The target is an HMA (heavy-metal-associated) domain-containing protein from Roseateles, or one domain of it. Its site consists of helical surface and neighbouring loops around a pair of cysteines, and the binder is an antibody Fv.

Target sequence: MNSYDFKLPDMSCGHCVASITAAMAELDAQAALDFKRDTRELQVKTELPREAVAAALSEAGYPPAP

Starting design: VH: EVTLKESGPALVKPTQTLTLTCTFSGFDFSTTAGLLGWIRQPPGKALEWLANILVNDGKFYNPSLKNRLTISKDTSKNQVVLTMTNMDPVDTATYYCARVDSDDRTVWGQGTMVTVSS VL: DIQMTQSPSSLSASVGDRVTITCLASEDIDNDLAWYQQKPGKAPKLLIYAADNLESGVPSRFSGSGSGTDYTLTISSLQPEDFATYYCQQSYTLIFTFGGGTKVEIK

Backbone model:
Amino acid sequence: MNSYDFKLPDMSCGHCVASITAAMAELDAQAALDFKRDTRELQVKTELPREAVAAALSEAGYPPAP
Amino acid sequence: EVTLKESGPALVKPTQTLTLTCTFSGFDFSTTAGLLGWIRQPPGKALEWLANILVNDGKFYNPSLKNRLTISKDTSKNQVVLTMTNMDPVDTATYYCARVDSDDRTVWGQGTMVTVSS
Amino acid sequence: DIQMTQSPSSLSASVGDRVTITCLASEDIDNDLAWYQQKPGKAPKLLIYAADNLESGVPSRFSGSGSGTDYTLTISSLQPEDFATYYCQQSYTLIFTFGGGTKVEIK
């Protein structure tokens, strides 16, 4: 199980968390998500590589900060 | 400036399938976070949400109408399309499309009245 | 899905009155709530987003408050143009739901 931290500058909305949750569930139904809405951060625990997670976030409209 | 406009038939017969198109401008629905959705309002009644579609093509439907609704998008045409099968006179309503952006701001179309009558 | 119970369903008020409308969510929606105003024959107009943020161009007599499951729209001094129907709507999930509406009428 890998743990990744992302900064998501565009995660500024009420529906953002739900949208990201849906995108992550499509990618990996076993992924654990921890949202920090006030700092626009997301922690993802998954067996998948970071690149796959970052691509799914970008496709959902929430590209991670470098 | 974000704009949305609904188009489709004003009159549909019972059992027919309704197809509504939302044509939008002023934002890029292929890369920008946000969603478009459809809402209806029967005359004199409350607003009822129907469906949402996300930029990544995620689709969500009102559970009570799920078997009758299909939402899709064509970003090359700046369009979102709703179909609703097996129309009945109780489905007579004004149908709106709306956008919710990444800051929870919303923009609504003017709406289109659909009457279901034989 | 999340039920939104809006109260009252209607009220009568005079110009200058303070009006409060409440919206109760069936579960915590973490301030993911909007308030809309709708006049007859018109599309709904956004007033408040994210529970307490005033939309651009909306008069400051409108305000939103609340958290968790309980949310309130307040009109501090009702004006003639404020006679309309008001709706709350949650976006905590992607299955949106509206309150049943509150019709504000002239007393």

All structures here are computed, and every verdict on binding is a prediction drawn from the modelled interface, not a measurement. Numbering is sequential along each chain. Binder residues are marked heavy or light; all others belong to the target.

At the start, heavy Val100 through Asp104, in CDR-H3, meet the target from Ser12 to His15. Heavy Ala33 rests against Gly61 and Tyr62, while CDR-H2 covers Ser19, Glu59 and Ala60. Light Asp30 and light Asp32 form salt bridges with Arg37, and light Leu94 lies against Ala18.

The first variant, light S91L/Y92N in CDR-L3, ranks better than the start and becomes the working design. The old serine only grazes Gly14 and His15, whereas the leucine forms a backbone-to-backbone hydrogen bond with His15. The tyrosine brushes Ala18, and the asparagine also skims Gly14, His15 and Arg37. Some packing against Cys13, Gly14 and Glu59 is lost elsewhere. Because the new bond uses main-chain atoms, the gain may come from how the loop sits, though neither edit can be credited alone.

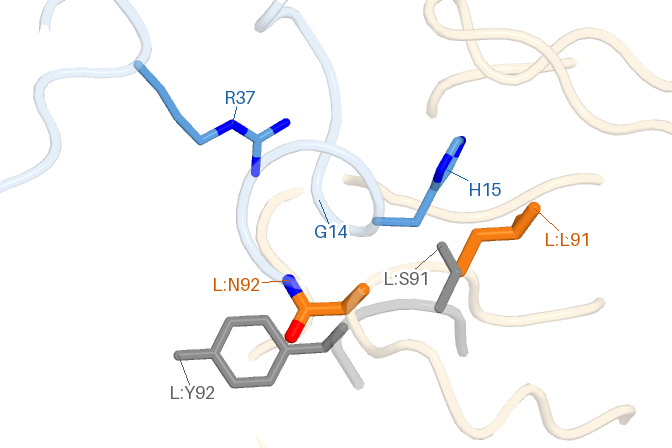
Light S91L/Y92N with Gly14, His15 and Arg37; old side chains are gray, new ones orange and target residues blue. Here and below, any dashes link polar atoms that lie close in one sampled model; the description keeps to bonds found in a majority of the models.

Heavy D104N, in CDR-H3, is predicted to boost binding and is carried forward. Both aspartate and asparagine hydrogen-bond to His15, so the edit removes a charge while preserving shape and partner. Light Asn92 gains a backbone bond to His15, and heavy Ala33 loses contact with Gly61. A neutral amide may suit this spot because it costs less to withdraw from water than a carboxylate.

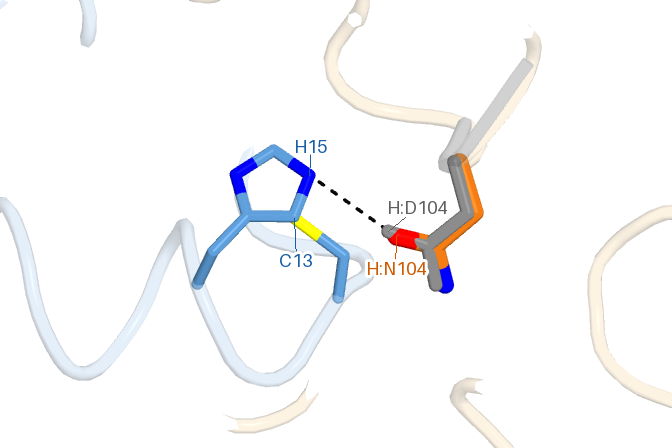
Heavy D104N beside target Cys13 and His15.

With heavy N104M, the modelled interaction gets much weaker, and the asparagine stays. Methionine lies against Cys13 but gives up the hydrogen bond to His15. Nonpolar contact seems a poor exchange for a polar partner to the histidine.

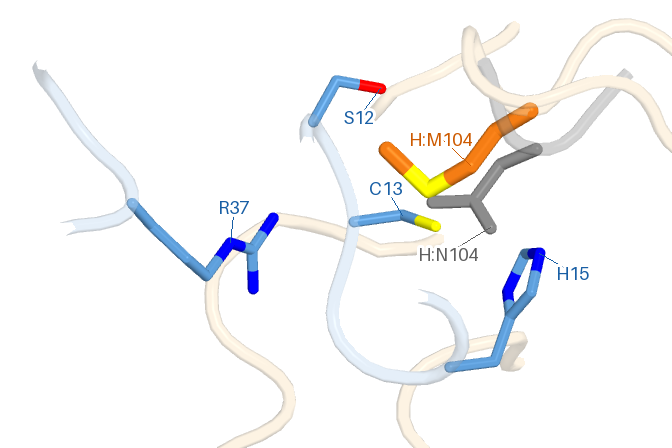
Heavy N104M with target Ser12, Cys13, His15 and Arg37.

Light D32A, in CDR-L1, scores far below the working design and is dropped. The aspartate both pairs with Arg37 and hydrogen-bonds to the backbone of Gly14, and a methyl group can do neither. That loss is a likely cause, although the variant cannot be placed reliably on the target.

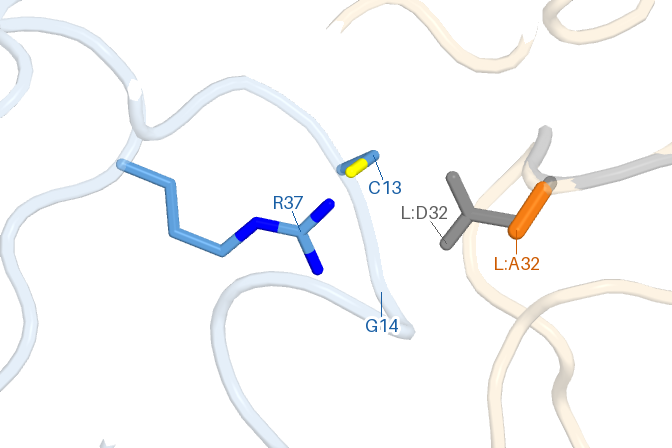
Light D32A near target Cys13, Gly14 and Arg37.

For heavy S102G/N104D, the predicted effect is strongly negative, and neither edit is kept. Glycine retains the serine's backbone hydrogen bond to Ser12, and the restored aspartate still bonds to His15. Heavy Ala33 picks up Asp10, but light Asn92 loses the His15 bond that arrived with heavy Asn104. The returning charge and a more flexible loop could both contribute.

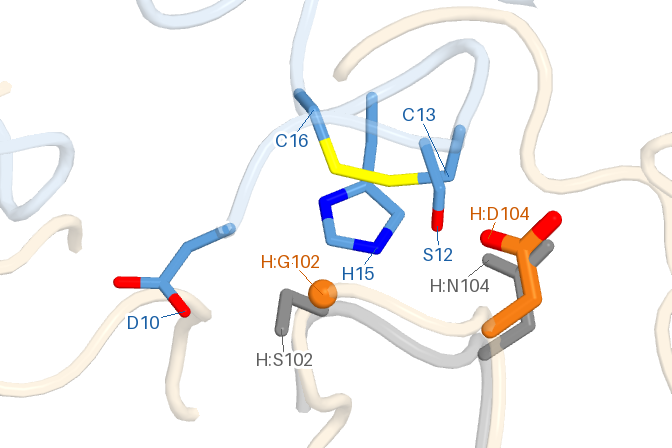
Heavy S102G/N104D with target Asp10, Ser12, Cys13, His15 and Cys16.

Light D30Y/F96K ranks far worse and is set aside. Tyrosine removes a charge that pairs with Arg37, while lysine adds one in CDR-L3, where phenylalanine only just reaches His15. Either change could be costly, but the modelled arrangement is too uncertain to show the new contacts.

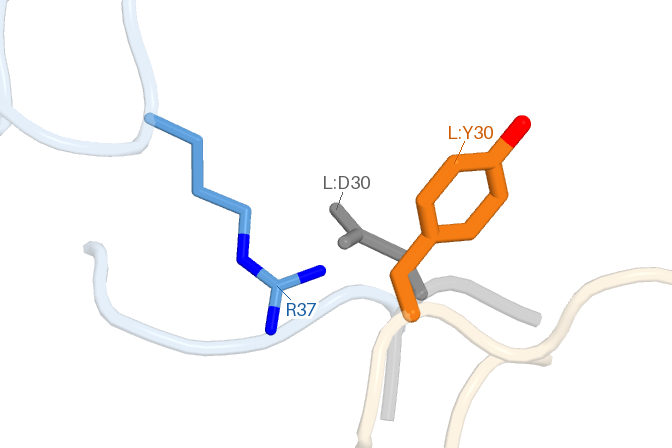
Light D30Y beside target Arg37.

Heavy S102L/light D30Y is predicted to diminish binding sharply, leaving the working design unchanged. Leucine keeps the backbone bond to Ser12 and adds packing against Asp10, Cys16 and Tyr62, and heavy Ala33 regains Gly61. However, the tyrosine reduces a salt bridge with Arg37 to a glancing touch, and hydrogen bonds vanish between heavy Asp103 and Ser12 and between light Asn92 and His15. The added packing apparently cannot repay the polar losses.

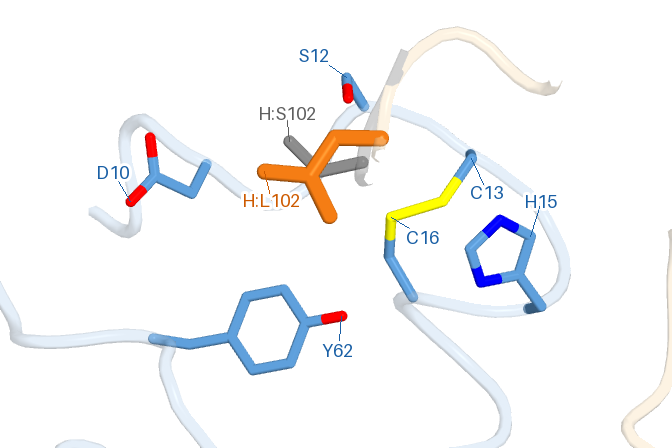
Heavy S102L among target Asp10, Ser12, Cys13, His15, Cys16 and Tyr62.

Heavy S102F, made alone, scores below the working design and is not retained. The backbone bond to Ser12 survives and the ring meets Asp10, so no lost contact explains the decline. A bulky hydrophobic group may be an unsuitable neighbour for that carboxylate.

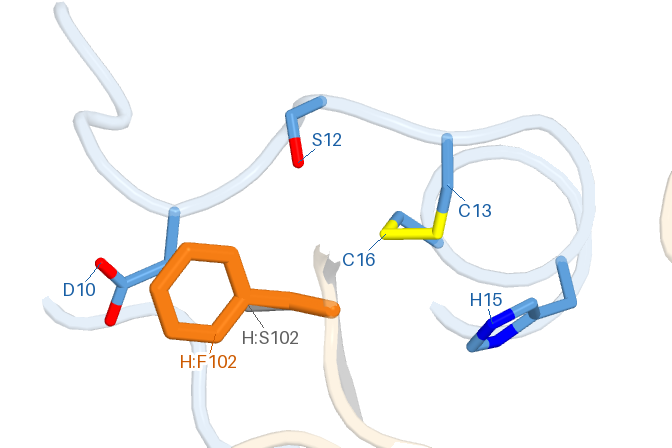
Heavy S102F with target Asp10, Ser12, Cys13, His15 and Cys16.

Heavy V100I/S102G makes the modelled interaction much weaker and is discarded. Isoleucine rests on His15 as valine does, and glycine still bonds to Ser12, so the contacts leave the result unexplained. Both variants with this glycine fare badly, which hints at a cost of loosening CDR-H3, but neither isolates it.

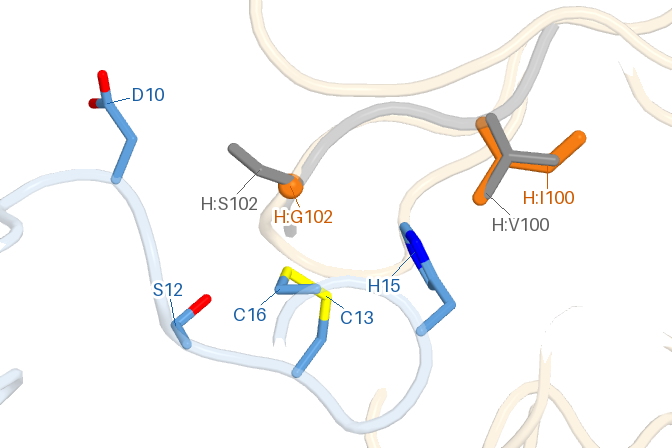
Heavy V100I/S102G near target Asp10, Ser12, Cys13, His15 and Cys16.

The pair heavy N56H/light L94H has a strongly negative predicted effect and goes no further. In CDR-H2, histidine keeps the asparagine's contact with Ala60 and adds Ala23. In CDR-L3, histidine keeps the leucine's contact with Ala18, presses against His15, and hydrogen-bonds to Ser19 and the His15 backbone. These gains do not account for the outcome; perhaps burying polar rings against an alanine-rich surface costs more than the bonds return.

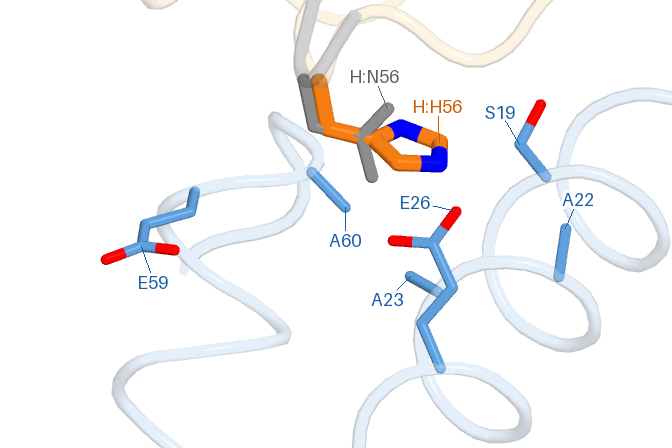
Heavy N56H with target Ser19, Ala22, Ala23, Glu26, Glu59 and Ala60.

Heavy A33L/light D32F ranks far worse, so the working design stands. Leucine needs more room than the CDR-H1 alanine that sits against Tyr62, and phenylalanine cannot reproduce the aspartate's bonds to Gly14 and Arg37. No dependable structure emerges, but the result agrees with the earlier removal of light Asp32.

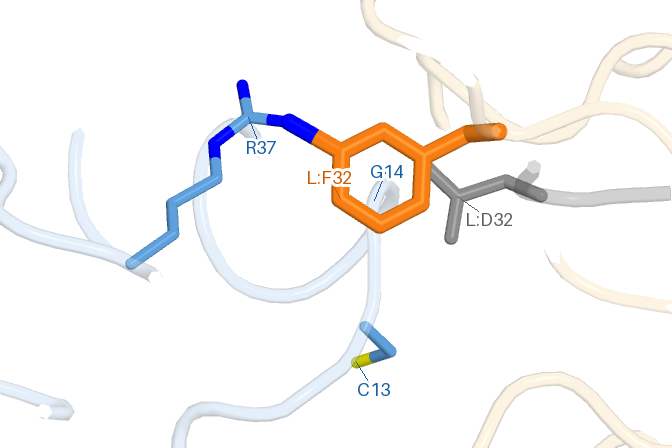
Light D32F beside target Cys13, Gly14 and Arg37.

Light F96N leaves predicted binding about the same and is not adopted. The phenylalanine's faint contact with His15 gives way to no persistent contact at all. The ring therefore seems to contribute little to recognition.

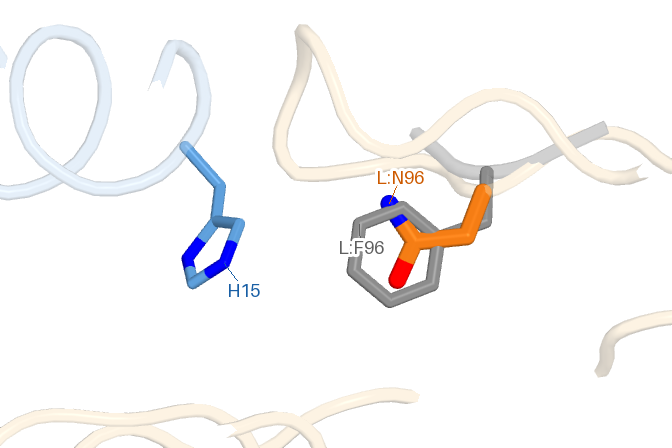
Light F96N with target His15.

Heavy L35R/D103F scores far below the working design and is rejected. Arginine puts a long, charged side chain where leucine grazes His15, and phenylalanine removes the carboxylate that hydrogen-bonds to Ser12. Crowding or a buried charge is plausible, but the variant's placement is uncertain and the two effects cannot be separated.

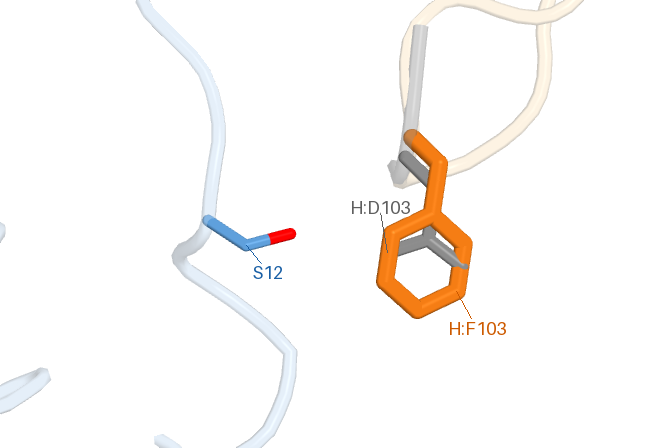
Heavy D103F near target Ser12, with the variant laid onto the earlier design's pose.

For heavy D103T/light N92Q, the predicted effect is roughly neutral, and the working design is retained. Threonine trades the hydrogen bond to Ser12 for a slight touch, while glutamine preserves the backbone bond to His15, as a main-chain contact allows. Unless the edits offset each other, the bond from heavy Asp103 is dispensable.

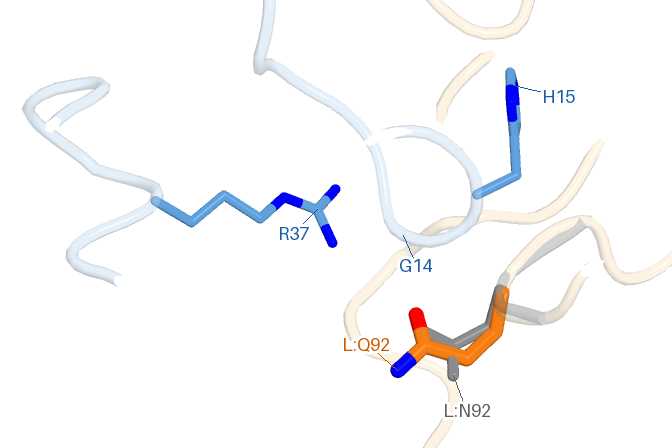
Light N92Q with target Gly14, His15 and Arg37.

Light L91H is predicted to diminish binding greatly, and the leucine remains. Histidine keeps the backbone bond to His15 and adds packing against it, while heavy Asn104 gains contact with Cys13. Light Asn92, however, loses its own bond to His15. The polar ring may shift CDR-L3 enough to spoil its neighbour's alignment.

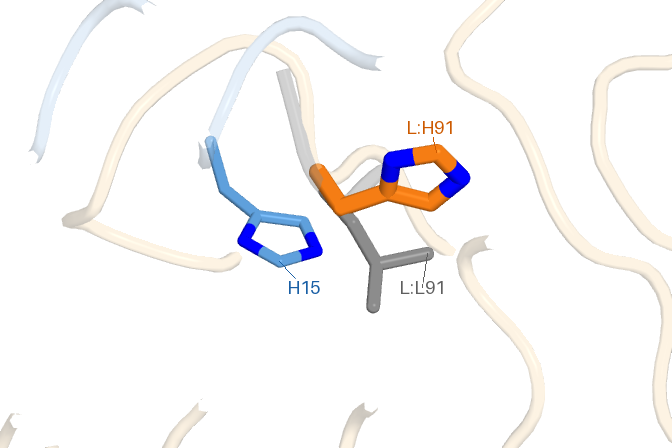
Light L91H beside target His15.

The best design overall carries light S91L/Y92N and heavy D104N. It ranks far better than the start, and its interface is predicted with confidence.

Final design: VH: EVTLKESGPALVKPTQTLTLTCTFSGFDFSTTAGLLGWIRQPPGKALEWLANILVNDGKFYNPSLKNRLTISKDTSKNQVVLTMTNMDPVDTATYYCARVDSDNRTVWGQGTMVTVSS VL: DIQMTQSPSSLSASVGDRVTITCLASEDIDNDLAWYQQKPGKAPKLLIYAADNLESGVPSRFSGSGSGTDYTLTISSLQPEDFATYYCQQLNTLIFTFGGGTKVEIK

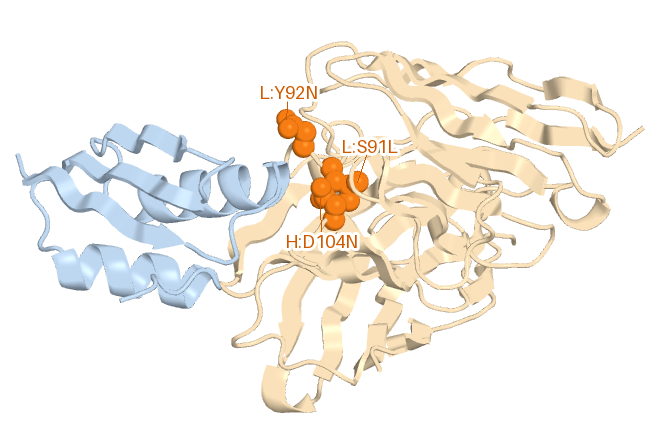
The final complex, with the target pale blue, the binder pale orange and side chains that differ from the start as orange spheres.

The predictions favor a binder that surrounds target His15 with hydrogen bonds, from a neutral amide at heavy 104 and from the backbones of heavy Asp101, light Leu91 and light Asn92, with heavy Val100 packed alongside. They favor aspartates at light 30 and 32 opposite Arg37, the latter also holding the Gly14 backbone. Serine is preferred at heavy 102, while light 96, and probably heavy 103 and light 92, allow some change of side chain.

They disfavor methionine or a negative charge at heavy 104, phenylalanine at heavy 102, histidine at light 91 and loss of light Asp32. Paired edits also caution, less conclusively, against glycine at heavy 102, new positive charges near His15 and histidines facing the helical alanines. On this target, preserving the polar network around His15 and Arg37 appears to matter more for predicted binding than adding contacts.